Designing a minibinder against ArsR

The site on ArsR poses a problem of mixed chemistry: its helices present greasy side chains right beside amides and acids. A binder has to cover the former without stripping the latter of water and leaving them with no partner. The structures and binding effects described here all come from model predictions, and experiments might tell a different story.

Target sequence: MQKFLTIISAINDESRVLILHHLLRYKELCVCDLQELLNMGQSRLSRHLKILKDAGFLYVKRKGTWAYYGINNELLKLHSDLFENIKNLDIDNIVLEQNTCENDK

The starting binder has 82 residues and meets the target with its second and fourth helices.

Starting sequence: SIEEEFEKLMKKYFGKSDVIKLMLLKALFVTAEEEGLSEKILEELYNEVEKIAEEAEKKGESKEELFDKIVEVFEKFFEENQ

Structure prediction before any mutation:
Amino acid sequence: MQKFLTIISAINDESRVLILHHLLRYKELCVCDLQELLNMGQSRLSRHLKILKDAGFLYVKRKGTWAYYGINNELLKLHSDLFENIKNLDIDNIVLEQNTCENDK
Amino acid sequence: SIEEEFEKLMKKYFGKSDVIKLMLLKALFVTAEEEGLSEKILEELYNEVEKIAEEAEKKGESKEELFDKIVEVFEKFFEENQ
Repeated sequence: MQKFLTIISAINDESRVLILHHLLRYKELCVCDLQELLNMGQSRLSRHLKILKDAGFLYVKRKGTWAYYGINNELLKLHSDLFENIKNLDIDNIVLEQNTCENDK
Repeated sequence: SIEEEFEKLMKKYFGKSDVIKLMLLKALFVTAEEEGLSEKILEELYNEVEKIAEEAEKKGESKEELFDKIVEVFEKFFEENQ
């Protein structure tokens, strides 16, 4: 059972909140989408994804050479109000770009 | 409103620049309201958070330590009042 503090601490980070923000909006994204959307190098992204996955936020699956990430439905249901507020974050100082590995415009 | 007073309290101790902590704490308070904690219980929650924040300031505890303690208060109130 994940402790409440572990769950909240995993999202007490701007980069991890942005990762969840994009996954809540686009449901499932490949690693390349996340790297591009966040303008983030591979090692930093991998560390954040591991923290989120270990806290129970993410699933990962492979489709060929790509790793795809999404939010675990169980955690989303349990804390739906909190995730709704993450989705509505004020990011006035952050430019969001919508790209996918298969839809690069 | 008690939500507005809570936001002011958090801004006092975390400052306006710690956007993520402020957002998460607001989201937790809104969640407590939506889960049906009564206004009386929300006032008790507010008072306990204020006490913890005052003690943390006197002890020179980091903002990360204070944040964790406040989250634990929310967890306690959710468990006791669910």

Each variant is built on, and compared with, the best design so far, called the reference.

1. Binder E64, on helix 4, forms a hydrogen bond with target N12. What happens when it is shortened by changing E to D at position 64? Result: The change is predicted to diminish binding, and it is dropped. D64 has no lasting contact with the target. Aspartate keeps the charge but is one carbon shorter, which in this design seems to make the bond harder to maintain.

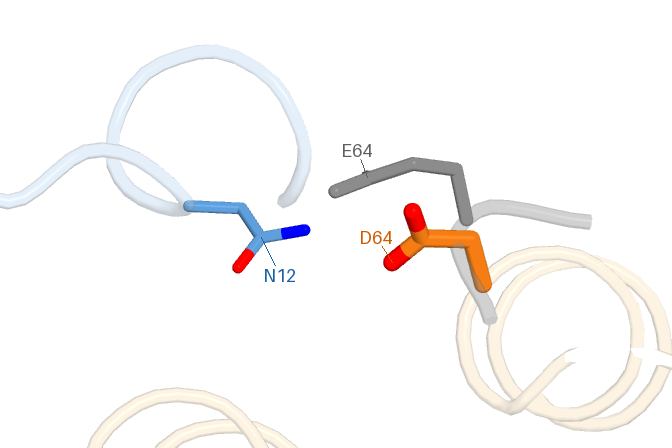
E to D at position 64, with the old side chain in gray, the new one in orange and target N12 in blue. Throughout, dashed lines are the polar contacts of just the one model drawn; the text counts only contacts that most of the models share.

2. On helix 2, binder I20 rests against target N12, E14 and V17, and binder K21 also touches N12. How does the design fare with I to W at position 20 and K to I at position 21? Result: It comes out far behind in the prediction. The binder cannot be placed reliably on the target. Tryptophan may be too bulky, or isoleucine a poor neighbor for an amide, but the two effects cannot be separated.

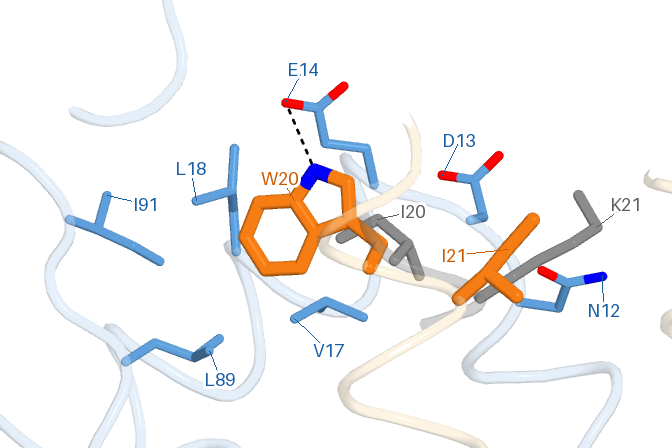
I to W at position 20 and K to I at position 21, with target N12, D13, E14, V17, L18, L89 and I91.

3. Binder V71, on helix 4, sits against the hydrophobic target residues F4, L5 and I8. What does V to Y at position 71 do? Result: It is predicted to be neutral, so valine stays. Y71 touches target L5 and I8 and hydrogen bonds to the L5 backbone, but leaves F4. The binder shifts: among other rearrangements, its K21 gains a hydrogen bond to target N12 while its E64 loses one, and its L28 leaves target F4. The gains and losses plausibly cancel.

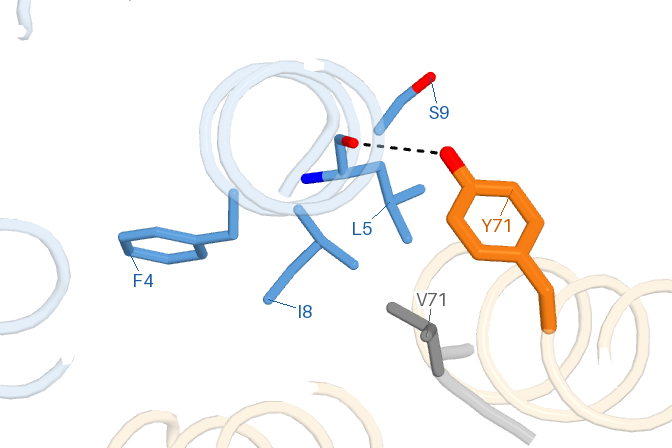
V to Y at position 71, with target F4, L5, I8 and S9.

4. Binder K21 touches target N12, and binder D68 lies against target L5. What follows from removing both charges, with K to L at position 21 and D to Y at position 68? Result: The predicted effect is negative. No dependable bound arrangement emerges, so contacts cannot explain the loss. Either charged residue may suit this partly polar surface better than its replacement.

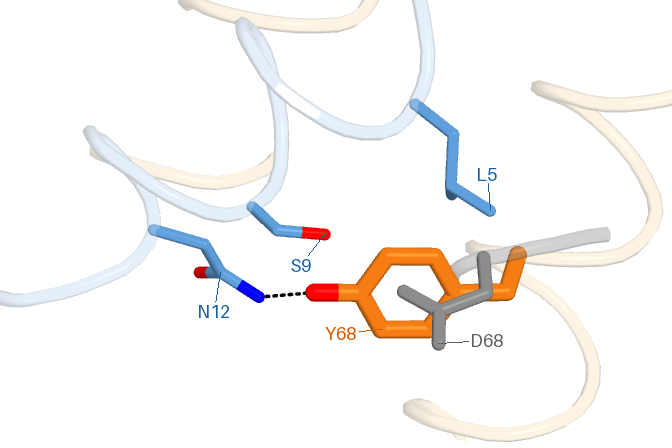
D to Y at position 68, with target L5, S9 and N12.

5. Binder L24 nestles against target I11 and N12, while binder E34 sits near the like charge of target D81. What is the effect of L to Y at position 24 with E to V at position 34? Result: The pair is predicted to be strongly deleterious, and the binder's placement becomes uncertain. Removing a repulsion would ordinarily help, so suspicion falls on the larger ring at 24, though valine is also a poor helix former.

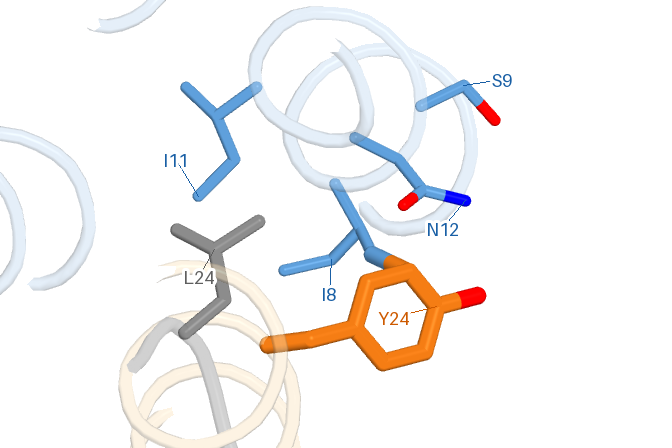
L to Y at position 24, with target I8, S9, I11 and N12.

6. Binder E75 touches target F4 and hydrogen bonds to its backbone. What if E to S at position 75 accompanies L to Y at position 24, the leucine beside target I11 and N12? Result: This variant falls far behind in the prediction, with no trustworthy model of the complex. Tyrosine at 24 is shared with variant 5 and may be the cause, but serine could also be too short to reach target F4.

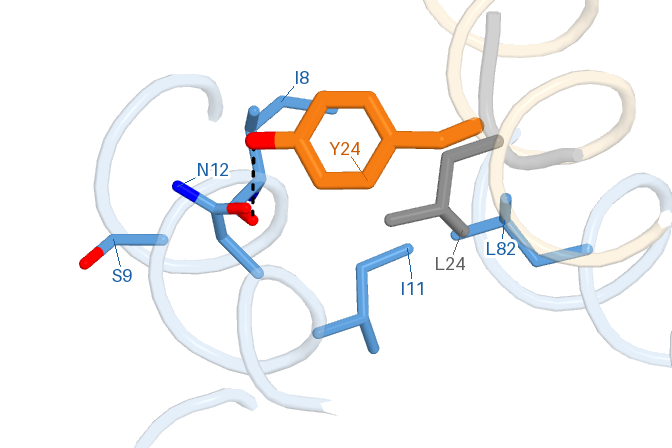
L to Y at position 24, with target I8, S9, I11, N12 and L82.

7. Binder A27, on helix 2, touches only target L82. How does A to Y at position 27 turn out? Result: It is predicted to boost binding greatly, and this variant becomes the reference. Y27 spreads across target L78, D81 and L82 and hydrogen bonds to D81. Binder K21 gains a hydrogen bond to target N12, and binder E34 is no longer close to target D81. Tyrosine probably suits this spot because its ring covers leucine surface that alanine leaves open, while its hydroxyl can partner the acid.

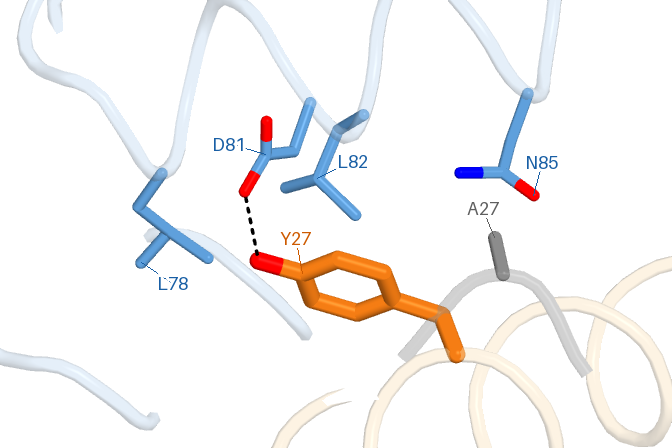
A to Y at position 27, with target L78, D81, L82 and N85.

8. Binder V71 still contacts target F4, L5 and I8. What comes of trimming it, with V to A at position 71? Result: Predicted binding is essentially unchanged, and the reference stands. A71 only grazes those residues, while binder E75 picks up a contact with target L5, which may compensate. Together with variant 3, this suggests that position 71 tolerates a range of sizes.

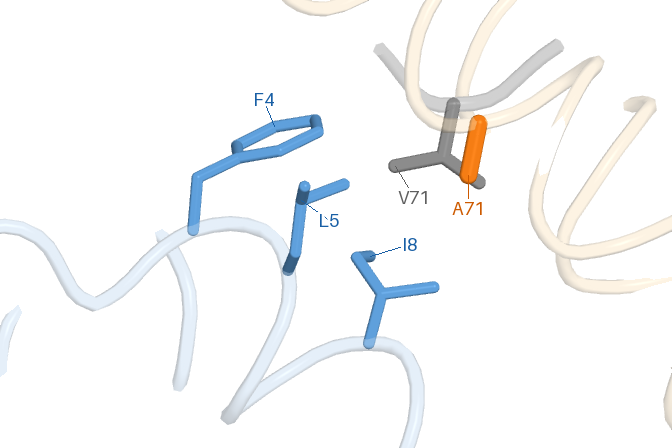
V to A at position 71, with target F4, L5 and I8.

9. Binder Y27 covers target L78, D81 and L82 and bonds to D81, and its neighbor L28 touches target F4. Where do Y to I at position 27 and L to E at position 28 leave the design? Result: The predicted effect is strongly negative, and no clear binding mode remains. Isoleucine cannot supply tyrosine's hydrogen bond, and glutamate puts a charge beside a nonpolar ring; either could be responsible.

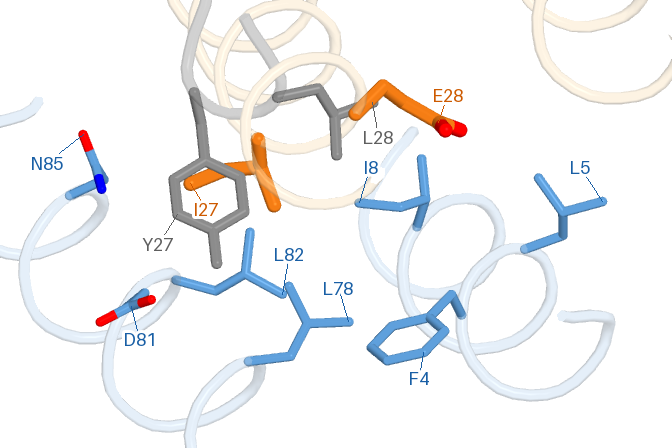
Y to I at position 27 and L to E at position 28, with target F4, L5, I8, L78, D81, L82 and N85.

10. Binder M23 reaches target N85 and L89, and binder F67 lies over target I8 and N12. What happens with M to V at position 23 and F to L at position 67? Result: The changes are predicted to diminish binding sharply. The modelled complex is too uncertain to read contacts from. Both replacements are hydrophobic but smaller, so lost reach at one or both positions is a plausible cause.

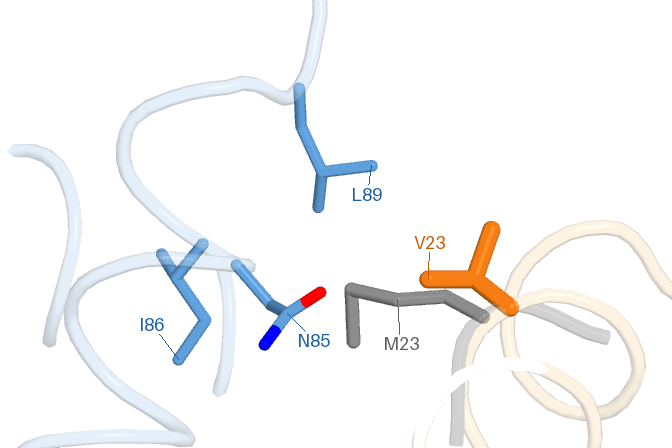
M to V at position 23, laid onto the reference's pose, with target N85, I86 and L89.

11. Binder Y27 hydrogen bonds to the acidic target D81 and touches target L78 and L82. How does a positive charge fare here, with Y to R at position 27? Result: Arginine comes out behind in the prediction. R27 forms a salt bridge with target D81, hydrogen bonds to N85 and still touches L82, but loses L78. Among the shifts elsewhere, binder E34 pairs with target K77 but again approaches D81. The added polar bonds apparently do not make up for the ring's hydrophobic coverage.

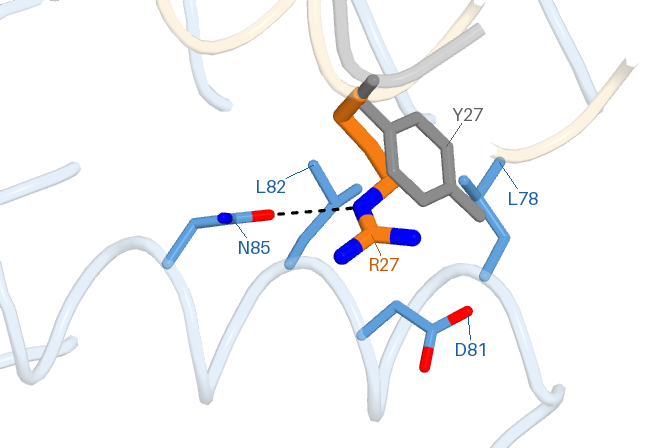
Y to R at position 27, with target L78, D81, L82 and N85.

12. In the reference, binder K21 touches and hydrogen bonds to target N12, and binder F78 meets target F4. What do K to L at position 21 and F to W at position 78 bring? Result: They are predicted to be highly deleterious, leaving the binder without a well-defined position. Leucine's side chain cannot form the hydrogen bond, and tryptophan may crowd target F4. Variants 2 and 4 also replace K21 and lose ground, but none of these tests it alone.

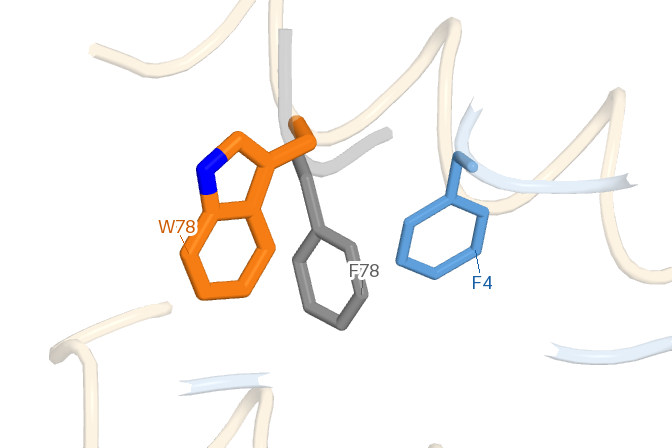
F to W at position 78, laid onto the reference's pose, with target F4.

13. Binder L28 and E75 contact target F4 from different helices. What is the outcome of L to E at position 28 with E to D at position 75? Result: The prediction puts this variant far behind, and its docking is unreliable. As in variant 9, a carboxylate beside target F4 is a likely culprit, since taking a charge out of water is costly. The shorter acid at 75 may contribute too.

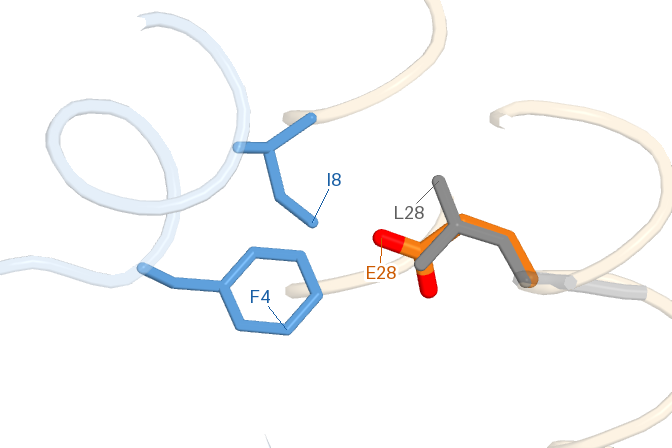
L to E at position 28, laid onto the reference's pose, with target F4 and I8.

14. Binder F67 covers target I8 and N12, one helical turn from binder V71, which touches target F4, L5 and I8. How do F to L at position 67 and V to Y at position 71 combine? Result: Their predicted effect is strongly negative. L67 keeps target N12 but loses I8, while Y71 touches target L5 and I8. Neither Y71 nor binder E75 contacts target F4. Tyrosine at 71 is neutral in variant 3, which points toward the loss of F67, although that test uses an earlier reference.

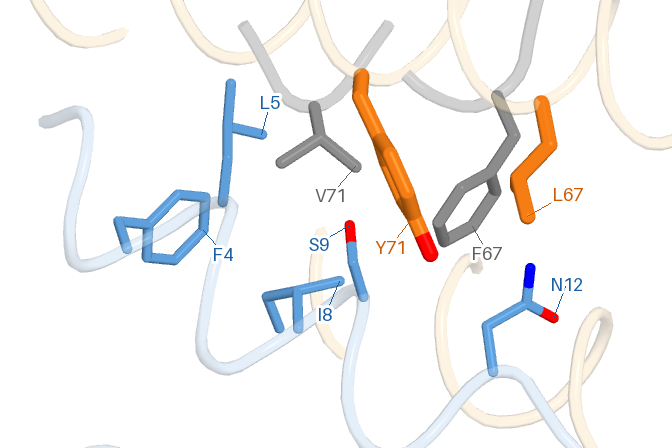
F to L at position 67 and V to Y at position 71, with target F4, L5, I8, S9 and N12.

15. Binder L24 sits among target I8, I11 and N12 in the reference. What does L to Y at position 24 do by itself? Result: It is predicted to diminish binding severely, and no convincing bound arrangement is found. The space probably fits leucine but not a longer, rigid ring with a polar tip. This change alone could therefore account for variants 5 and 6.

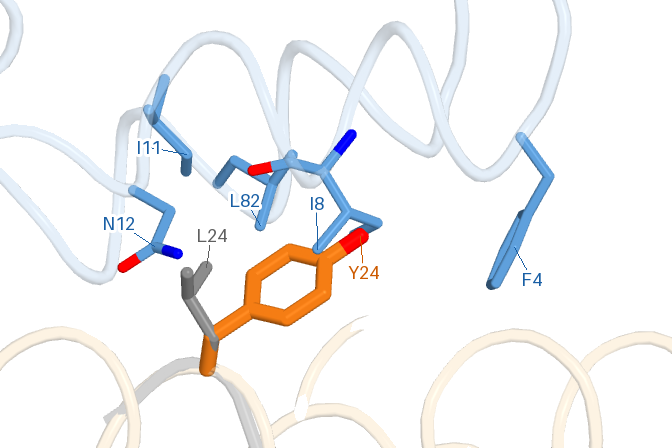
L to Y at position 24, laid onto the reference's pose, with target F4, I8, I11, N12 and L82.

16. Binder E64 hydrogen bonds to target N12, and binder E72 rests on target L5. What happens with E to D at position 64 and E to M at position 72? Result: The pair is predicted to be beneficial, and both changes enter the reference. D64 holds the bond to target N12, M72 lies against target L5, and binder D68 gains a hydrogen bond to target S9. Methionine is plausibly a better neighbor for leucine than glutamate is. However, D64 keeps a bond here that it loses in variant 1, so its effect seems to depend on its surroundings, and neither change can take sole credit.

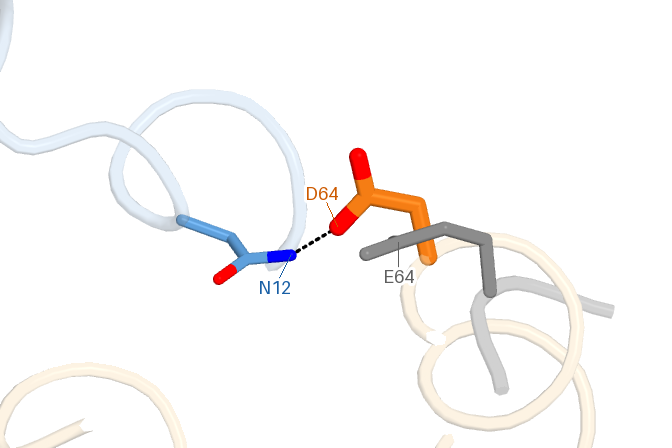
E to D at position 64, with target N12.

The best design overall is variant 16, which comes out far ahead of the start in the prediction. It carries A to Y at position 27, E to D at position 64 and E to M at position 72, and its interface is modelled with confidence.

Final sequence: SIEEEFEKLMKKYFGKSDVIKLMLLKYLFVTAEEEGLSEKILEELYNEVEKIAEEAEKKGESKDELFDKIVMVFEKFFEENQ

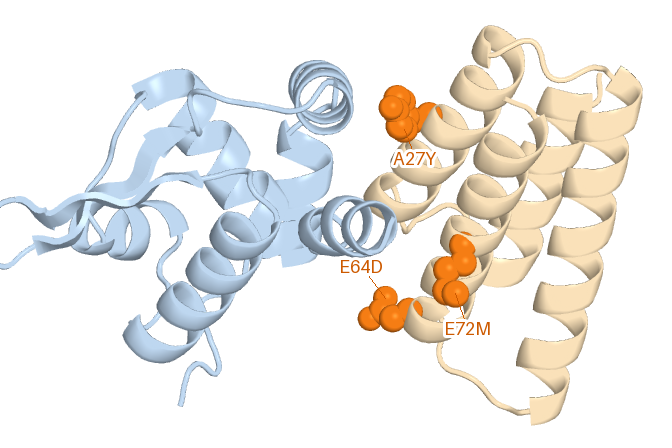
The whole final complex, with the target in pale blue, the binder in pale orange and the side chains that differ from the start as orange spheres.

The predictions favor a binder that covers ArsR's hydrophobic side chains while giving the neighboring polar groups partners. The clearest gain is tyrosine at binder position 27, which combines contact with target L78 and L82 with a hydrogen bond to D81. The rest of the modelled hydrophobic face uses leucine at 24 against target I11 and N12, phenylalanine at 67 over target I8, and binder L28 and F78 against target F4. Binder I20 and M23 extend that face to target V17 and L89, and binder M72 meets target L5. For polar contacts, the favored design keeps lysine at 21 and an acid at 64 bonded to target N12, and aspartate at 68 bonded to target S9. Position 71 is permissive, with alanine or tyrosine alone predicted to do about as well as valine.

The predictions argue most directly against tyrosine at 24 and against trading the ring at 27 for arginine. With less certainty, because these changes come in pairs, they also disfavor an acid at 28, a smaller side chain at 67 and a hydrophobic replacement for the lysine at 21.